The target is the divalent-cation tolerance protein CutA.

Target sequence: MVQDEYIIVMTTVPSDVVGMRIANALLEKQLAPCVNMVGGVRSIYTWKGQVNDEAELILITKTRAALFEQVRAEIVANHPYECPEILAIPILAGHQPYLDWIGENTTPRANHPPTGPVGPVTRLT

Starting nanobody, numbered sequentially along the chain: QVQLVETGGGLVQPGGSLRLSCTASGFTSDIYDGTWYRQAPGKQRELVAVILVLLNTTNYTDSVRGRFTISRDNTKNMVYLQMNSLKPEDTAVYYCNVYPENSWGQGTQVTVSS

Co-folded model of the target and the binder:
């Protein structure tokens, strides 16, 4: 029930510059408040009948499950691959203030009508 | 419609420098990320450099890191690519792009040859 509210989205990128572009785009659109970039990844995979061995990075994006399709579409728009790896993993449990922070720092969906500016926004970072 | 015009390409000797300029017009937003791509004959277009507004940072593909510098001038709607220590491998047509607008210019040719 509550475990379907928050997710980690995992995606693999070919380079640091591509990863930074994707992370920046997700933060700009408030689709995620945090993206970790993990280097030192060696991807060994089969594609179009060939075995490939590439140095890559993994992006670990924390967001709300309701935003998955918007996150996926944004990653696709900024990813050089034909079929990028984009996987959602449900967060079974988490430190509640951190989960609350994810919710507070991601864009509302249609069931939260927009209002005018409220007071200053307090940043966690 | 955002329109992009790249200039500053040319023929240069190995070790030389060029400064590419990208003039962007038709913006409806003050906030945009600047990018440079390049495409050599018979190769795929590759991302070379980004300047990211939200993160207030720049980033580069490994083959140009330390040699190229992306910058922008918001008062003139300009994005620049300073290219130093040019190598024959840098020969390509260079394109700028701005995010989230999805527009491409005609590009500017850079040729590094002795």
């Amino acid at each position: 029930m509550v475990q379907d509210e928050y997710i980690i989205v995992m995606t693999t990128v070919p380079s640091d510059v591509v990863g930074m572009r994707i992370a920046n785009a997700l933060l700009e659109k408030q689709l995620a408040p945090c993206v970790n970039m993990v280097g030192g990844v060696r991807s060994i995979y089969t594609w179009k009948g060939q075995v490939n061995d590439e140095a890559e990075l993994i992006l670990i994006t924390k967001t709300r499950a309701a935003l998955f399709e918007q996150v996926r579409a944004e990653i696709v728009a900024n990813h050089p691959y034909e079929c990028p790896e984009i996987l959602a993993i449900p967060i079974l449990a988490g430190h509640q203030p951190y989960l609350d922070w994810i919710g507070e720092n991601t864009t509302p969906r249609a069931n939260h009508p927009p209002t005018g500016p409220v007071g200053p926004v307090t940043r966690l970072t | 419609q955002v329109q992009l015009v790249e200039t500053g390409g040319g023929l240069v000797q190995p070790g030389g420098s060029l400064r590419l300029s990208c003039t962007a017009s038709g913006f409806t937003s003050d906030i945009y990320d600047g990018t440079w791509y390049r495409q050599a004959p018979g190769k795929q277009r590759e991302l070379v450099a980004v300047i990211l507004v939200l993160l207030n940072t720049t980033n580069y593909t490994d083959s140009v890191r330390g040699r190229f510098t992306i910058s922008r001038d918001n008062t003139k709607n300009m994005v620049y690519l300073q290219m130093n220590s040019l190598k024959p491998e840098d020969t390509a047509v260079y394109y700028c792009n701005v995010y989230p607008e999805n527009s491409w210019g005609q590009g500017t040719q850079v040729t590094v040859s002795s």

All structures and outcomes here are computed, so they are a model's predictions of binding rather than measurements.

The first mutant, L52F in the nanobody's CDR2, ranks lower than the starting design. L52 lies against M20 and N24 on a target helix, and with phenylalanine the model finds no reliable binding mode. The ring may be too bulky for the space that leucine fills. The starting design remains the parent sequence.

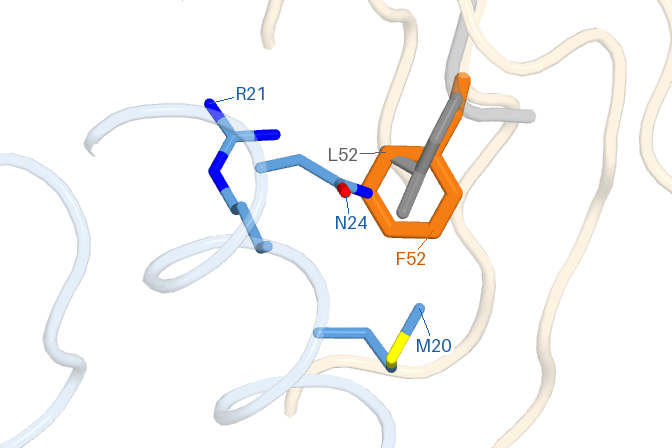
L52F beside target residues M20, R21 and N24, with the old side chain in gray, the new one in orange and the target's residues in blue. These views use one predicted model apiece and draw its polar contacts as dashes; a bond that most other predictions lack is treated as absent in the text.

Y99D, in CDR3, gives a large predicted gain. The tyrosine touches the target's A25 and E74 and hydrogen-bonds to E74, whereas the aspartate forms a salt bridge with the target's K29. The nanobody shifts, bringing its P100 against the target's A77 and N78. Both the charge pair and the new seating probably contribute. This mutant becomes the parent sequence.

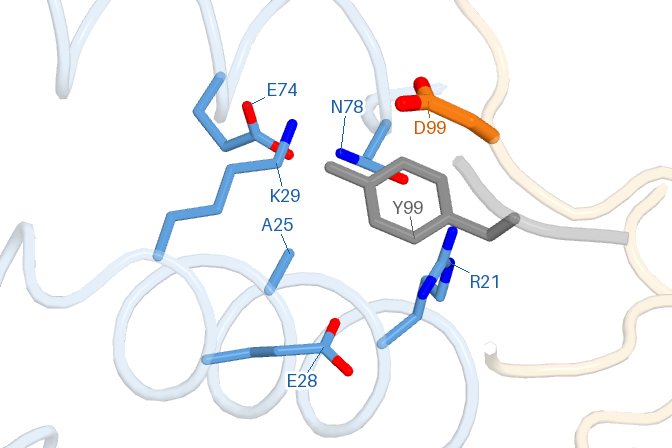
Y99D with target residues A25, K29, E74 and N78.

Combining T35E in CDR1, L52F in CDR2 and V98I in CDR3 ranks far lower. In the parent, T35 rests against the target's R21, V98 only grazes it, and L52 meets M20 and N24. The mutant cannot be placed with confidence. Glutamate near an arginine looks attractive, but it is not tested alone, and L52F is already unfavorable by itself.

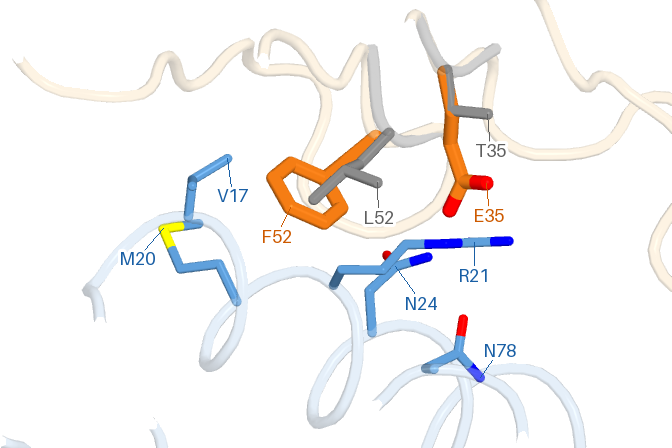
L52F and T35E laid onto the parent's pose, near target residues M20, R21 and N24.

V50F, in CDR2, is predicted to be strongly deleterious. The valine makes nonpolar contact with the target's V17 and R21, and no dependable complex emerges once it is replaced. Phenylalanine is also hydrophobic but much larger, so crowding is a likely explanation.

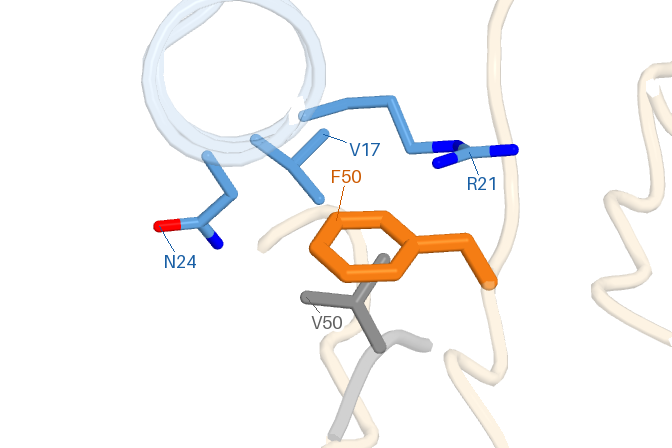
V50F with target residues V17, R21 and N24.

With P100F in CDR3, the result is a predicted loss. Proline sits against the target's A77 and N78, while phenylalanine meets A25 and K29 in a shifted pose. The nanobody's L55 gains contact with the target's M20 as its N59 loses it. Compact, rigid proline may hold the loop in a shape better suited to this surface.

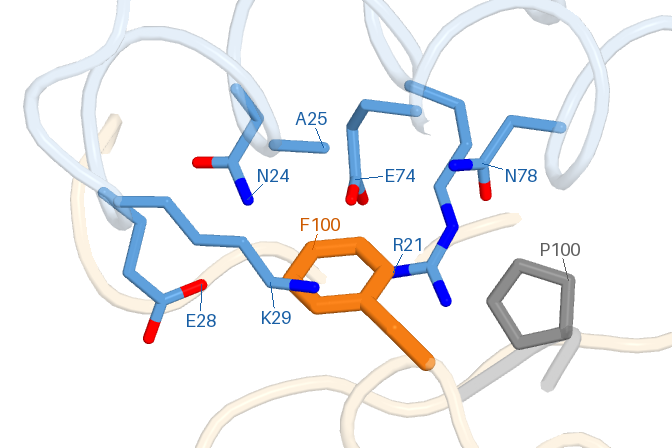
P100F with the old binder laid onto the new pose, showing target residues A25, K29 and N78.

D33T, in CDR1, ranks far below the parent sequence. The aspartate forms a salt bridge with the target's R21 and a hydrogen bond with N24, although it also lies near the negatively charged E28. With threonine, the placement becomes uncertain. The pairing with R21 and N24 seems to be worth more than any relief from repulsion.

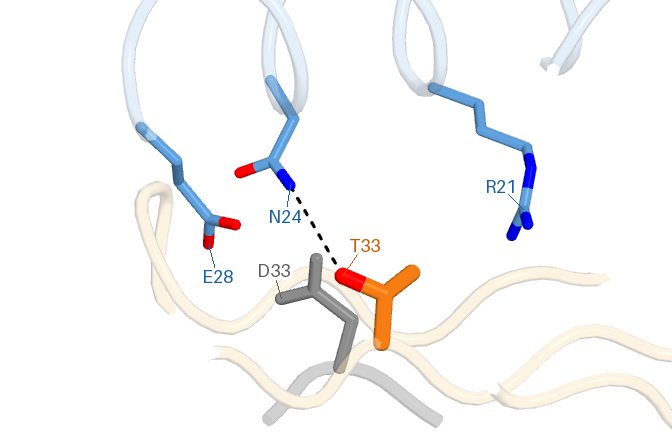
D33T with target residues R21, N24 and E28.

D33E, at the same position, produces a large predicted loss. Glutamate keeps the charge, yet the model cannot settle on a complex. Its extra methylene may carry the carboxylate past the spot where it can engage the target's R21 and N24 together. Taken with D33T, this suggests that both charge and reach matter here.

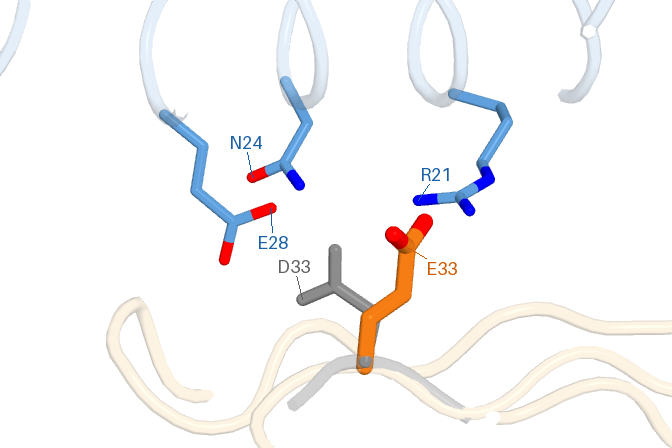
D33E laid onto the parent's pose, with target residues R21, N24 and E28.

The CDR3 change D99N is predicted to be deleterious. Asparagine loses the salt bridge with the target's K29 and only brushes R21. The pose moves, and the nanobody's P100 leaves the target's N78. Because the two side chains are almost the same size, the comparison points to the negative charge as the useful feature.

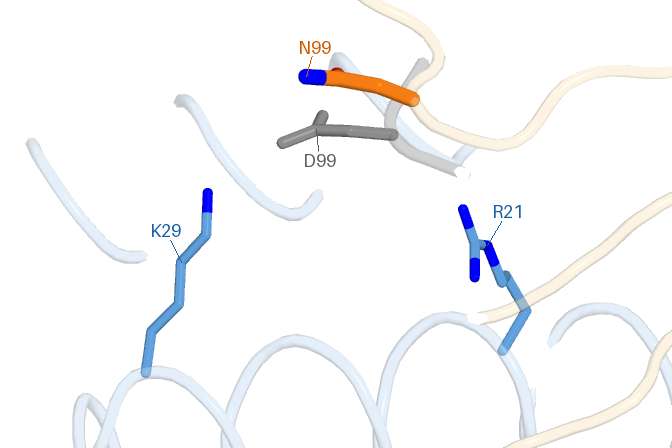
D99N with target residues R21 and K29.

A mutant carrying T35L in CDR1 with L54I and N56Y in CDR2 ranks higher. L35 keeps the contact with the target's R21, offering more nonpolar surface to the arginine's aliphatic stem. I54 retains the target's L27 and E28, adds contact with N24 and V118, and makes a backbone hydrogen bond to N24. Position 56 has no steady contact before or after.

Elsewhere, the nanobody's L52 gains the target's R21 as V50 loses it, and L55 gains M20. This comparison cannot apportion the credit, and all three changes enter the parent sequence.

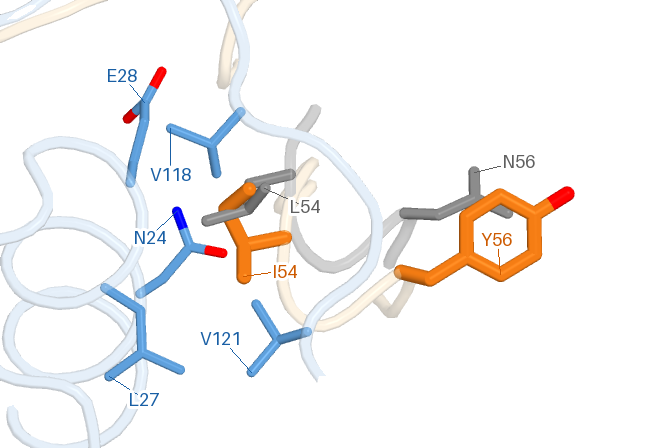
L54I and N56Y with target residues N24, L27, E28 and V118.

Reverting one of them, I54L, is predicted to be about neutral. Leucine still touches the target's L27 and E28 but gives up N24, including the backbone hydrogen bond, and V118. The nanobody's L52 also loses the target's R21. These extra contacts appear dispensable, so the preceding gain more likely involves T35L, N56Y or both. The parent keeps I54.

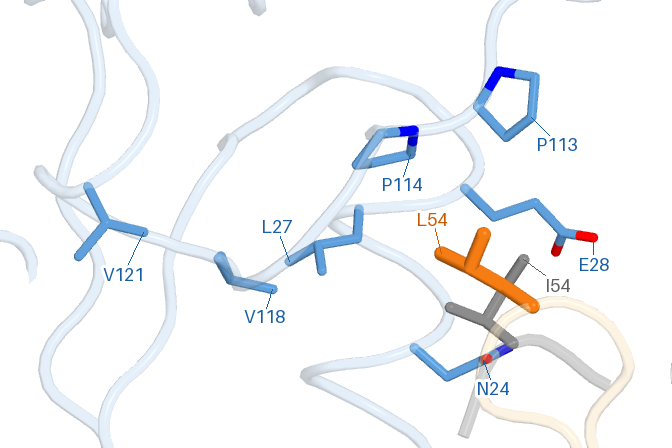
I54L with target residues N24, L27, E28 and V118.

For L52R in CDR2, the predicted loss is large. Leucine now nestles among the target's M20, R21 and N24, and the arginine mutant has no well-defined binding mode. A long, positive side chain probably fits poorly against methionine and may be repelled by R21.

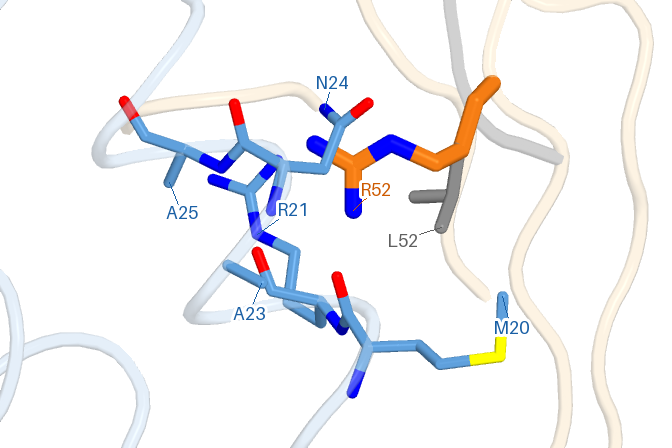
L52R laid onto the parent's pose, with target residues M20, R21 and N24.

L35G in CDR1, together with V50I and T57V in CDR2, ranks much lower. In the parent, these positions meet the target's R21, V17 and, very lightly, M20, respectively. The model cannot dock the mutant convincingly. Glycine removes the side chain that supports R21 and isoleucine may crowd V17, but their effects cannot be separated.

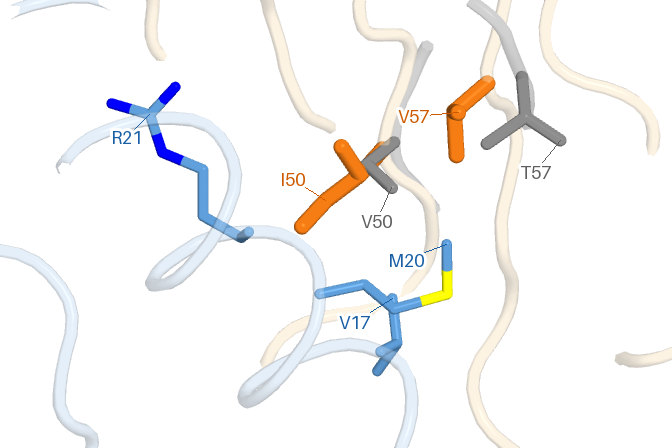
V50I and T57V laid onto the parent's pose, with target residues V17, M20 and R21.

The combination of D33E in CDR1, L55R in CDR2 and D99G in CDR3 is predicted to be highly deleterious. It alters the partners of the target's R21 and K29, and puts a charge where L55 lies against M20 and N24, with a backbone hydrogen bond to the latter. No trustworthy pose remains. D33E alone is very costly in the earlier parent, so little can be inferred about the other two changes.

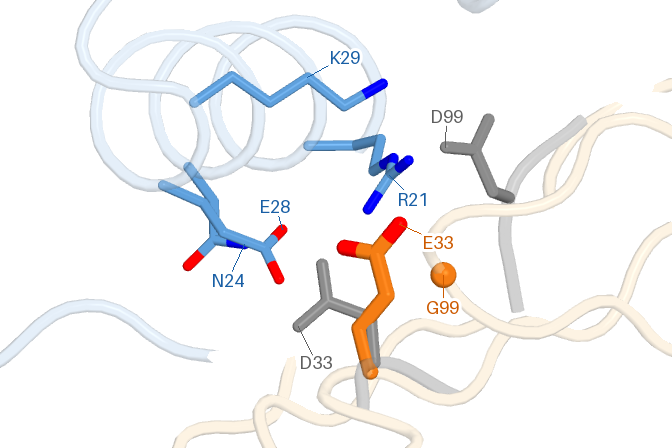
D33E and D99G laid onto the parent's pose, with target residues R21, N24, E28 and K29.

L52V, in CDR2, ranks far lower than the parent sequence, and the model is unsure where the nanobody sits. Valine is hydrophobic but shorter, and may not span the target's M20, R21 and N24 as leucine does. With phenylalanine and arginine also disfavored, this site seems to select for shape as well as nonpolar character.

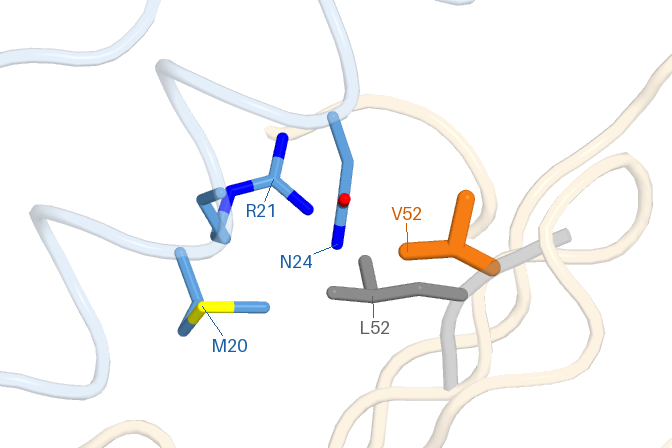
L52V with target residues M20, R21 and N24.

Changing L35T in CDR1, T57S in CDR2 and D99E in CDR3 together brings a large predicted loss. T35 still touches the target's R21, and S57 skims M20 as threonine does. E99, however, loses the salt bridge with K29 and only just reaches R21. In the shifted pose, the nanobody's V50 gains the target's R21 and I54 loses V118. The missing salt bridge is a plausible cause, in line with D99N, but the other changes may contribute.

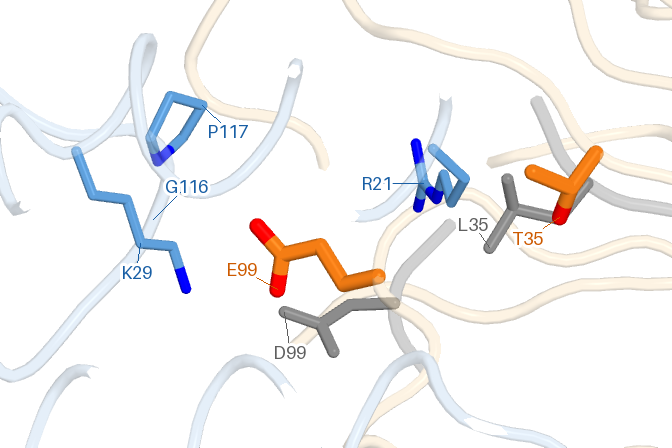
D99E and L35T with target residues R21 and K29.

The charge reversal E101K, in CDR3, is predicted to be beneficial. Glutamate forms a salt bridge with the target's K29 but lies near the like-charged E74. Lysine has the opposite arrangement, pairing with E74 while sitting near K29. Contact with the target's A77 persists, and the nanobody's I54 loses V118.

The exchange may pay because the nanobody's D99 already serves K29, so each of these target charges now has its own partner and the loop is less negative beside E74. K101 joins the parent sequence.

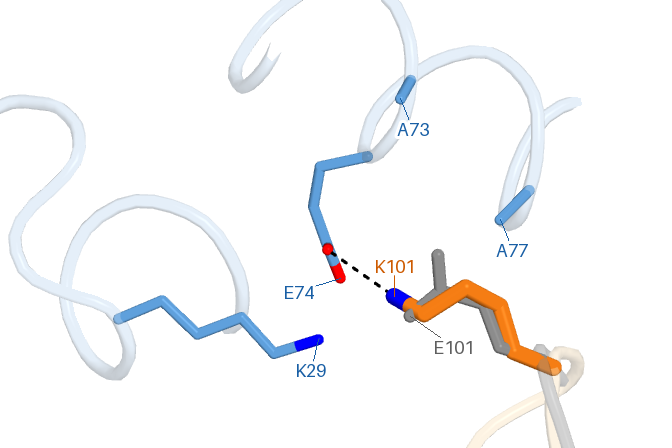
E101K with target residues K29, E74 and A77.

I54H, in CDR2, ranks much lower. Histidine keeps contact with the target's L27 and E28 but loses N24 and the backbone hydrogen bond to it, while the nanobody's N59 loses the target's M20. Leucine gives up the same N24 interactions at no apparent cost, so those alone do not explain the result. A polar ring may simply suit the surface of L27 less well than an aliphatic side chain.

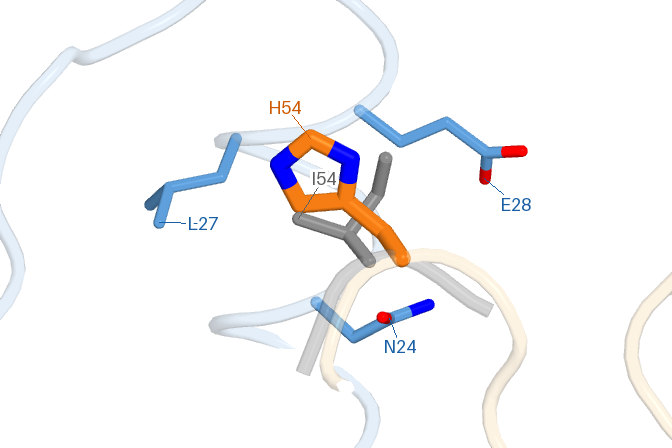
I54H with target residues N24, L27 and E28.

The best design overall is the E101K mutant, which carries T35L, L54I, N56Y, Y99D and E101K relative to the start. It ranks far higher than the starting nanobody, and its interface is predicted with confidence.

Final sequence: QVQLVETGGGLVQPGGSLRLSCTASGFTSDIYDGLWYRQAPGKQRELVAVILVILYTTNYTDSVRGRFTISRDNTKNMVYLQMNSLKPEDTAVYYCNVDPKNSWGQGTQVTVSS

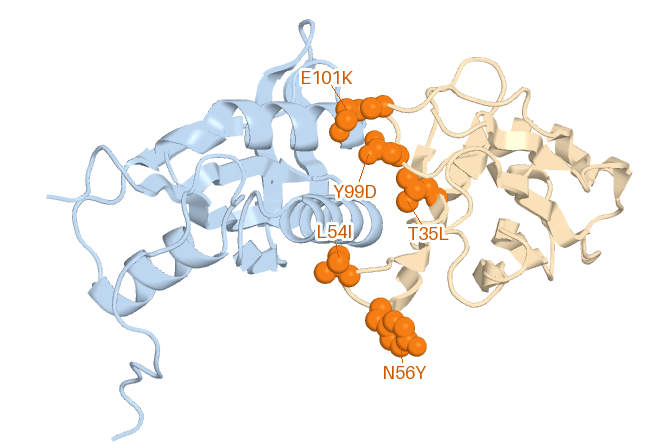
The final complex, with the target in pale blue, the nanobody in pale orange and side chains that differ from the start as orange spheres.

For this target, the predictions favor closely fitted aliphatic side chains along the helix from D16 to K29. On the nanobody, that means leucine at 52 against the target's M20, R21 and N24, valine at 50 against V17, and isoleucine or leucine at 54 against L27 and E28. The nanobody's L35, L55 and framework L47 extend this surface, and its N59 hydrogen-bonds to the target's D16, though none of these four is tested alone.

The predictions also favor precisely placed charges: aspartate at nanobody position 33 for the target's R21 and N24, aspartate at 99 for K29, and lysine at 101 for E74. Proline at 100 sets CDR3 against the target's A77 and N78. They disfavor phenylalanine at 50, 52 or 100, histidine at 54, arginine or valine at 52, and removing the charge at 33 or 99. Even conservative changes call for caution, since D33E and L52V preserve the chemistry yet bring large predicted losses.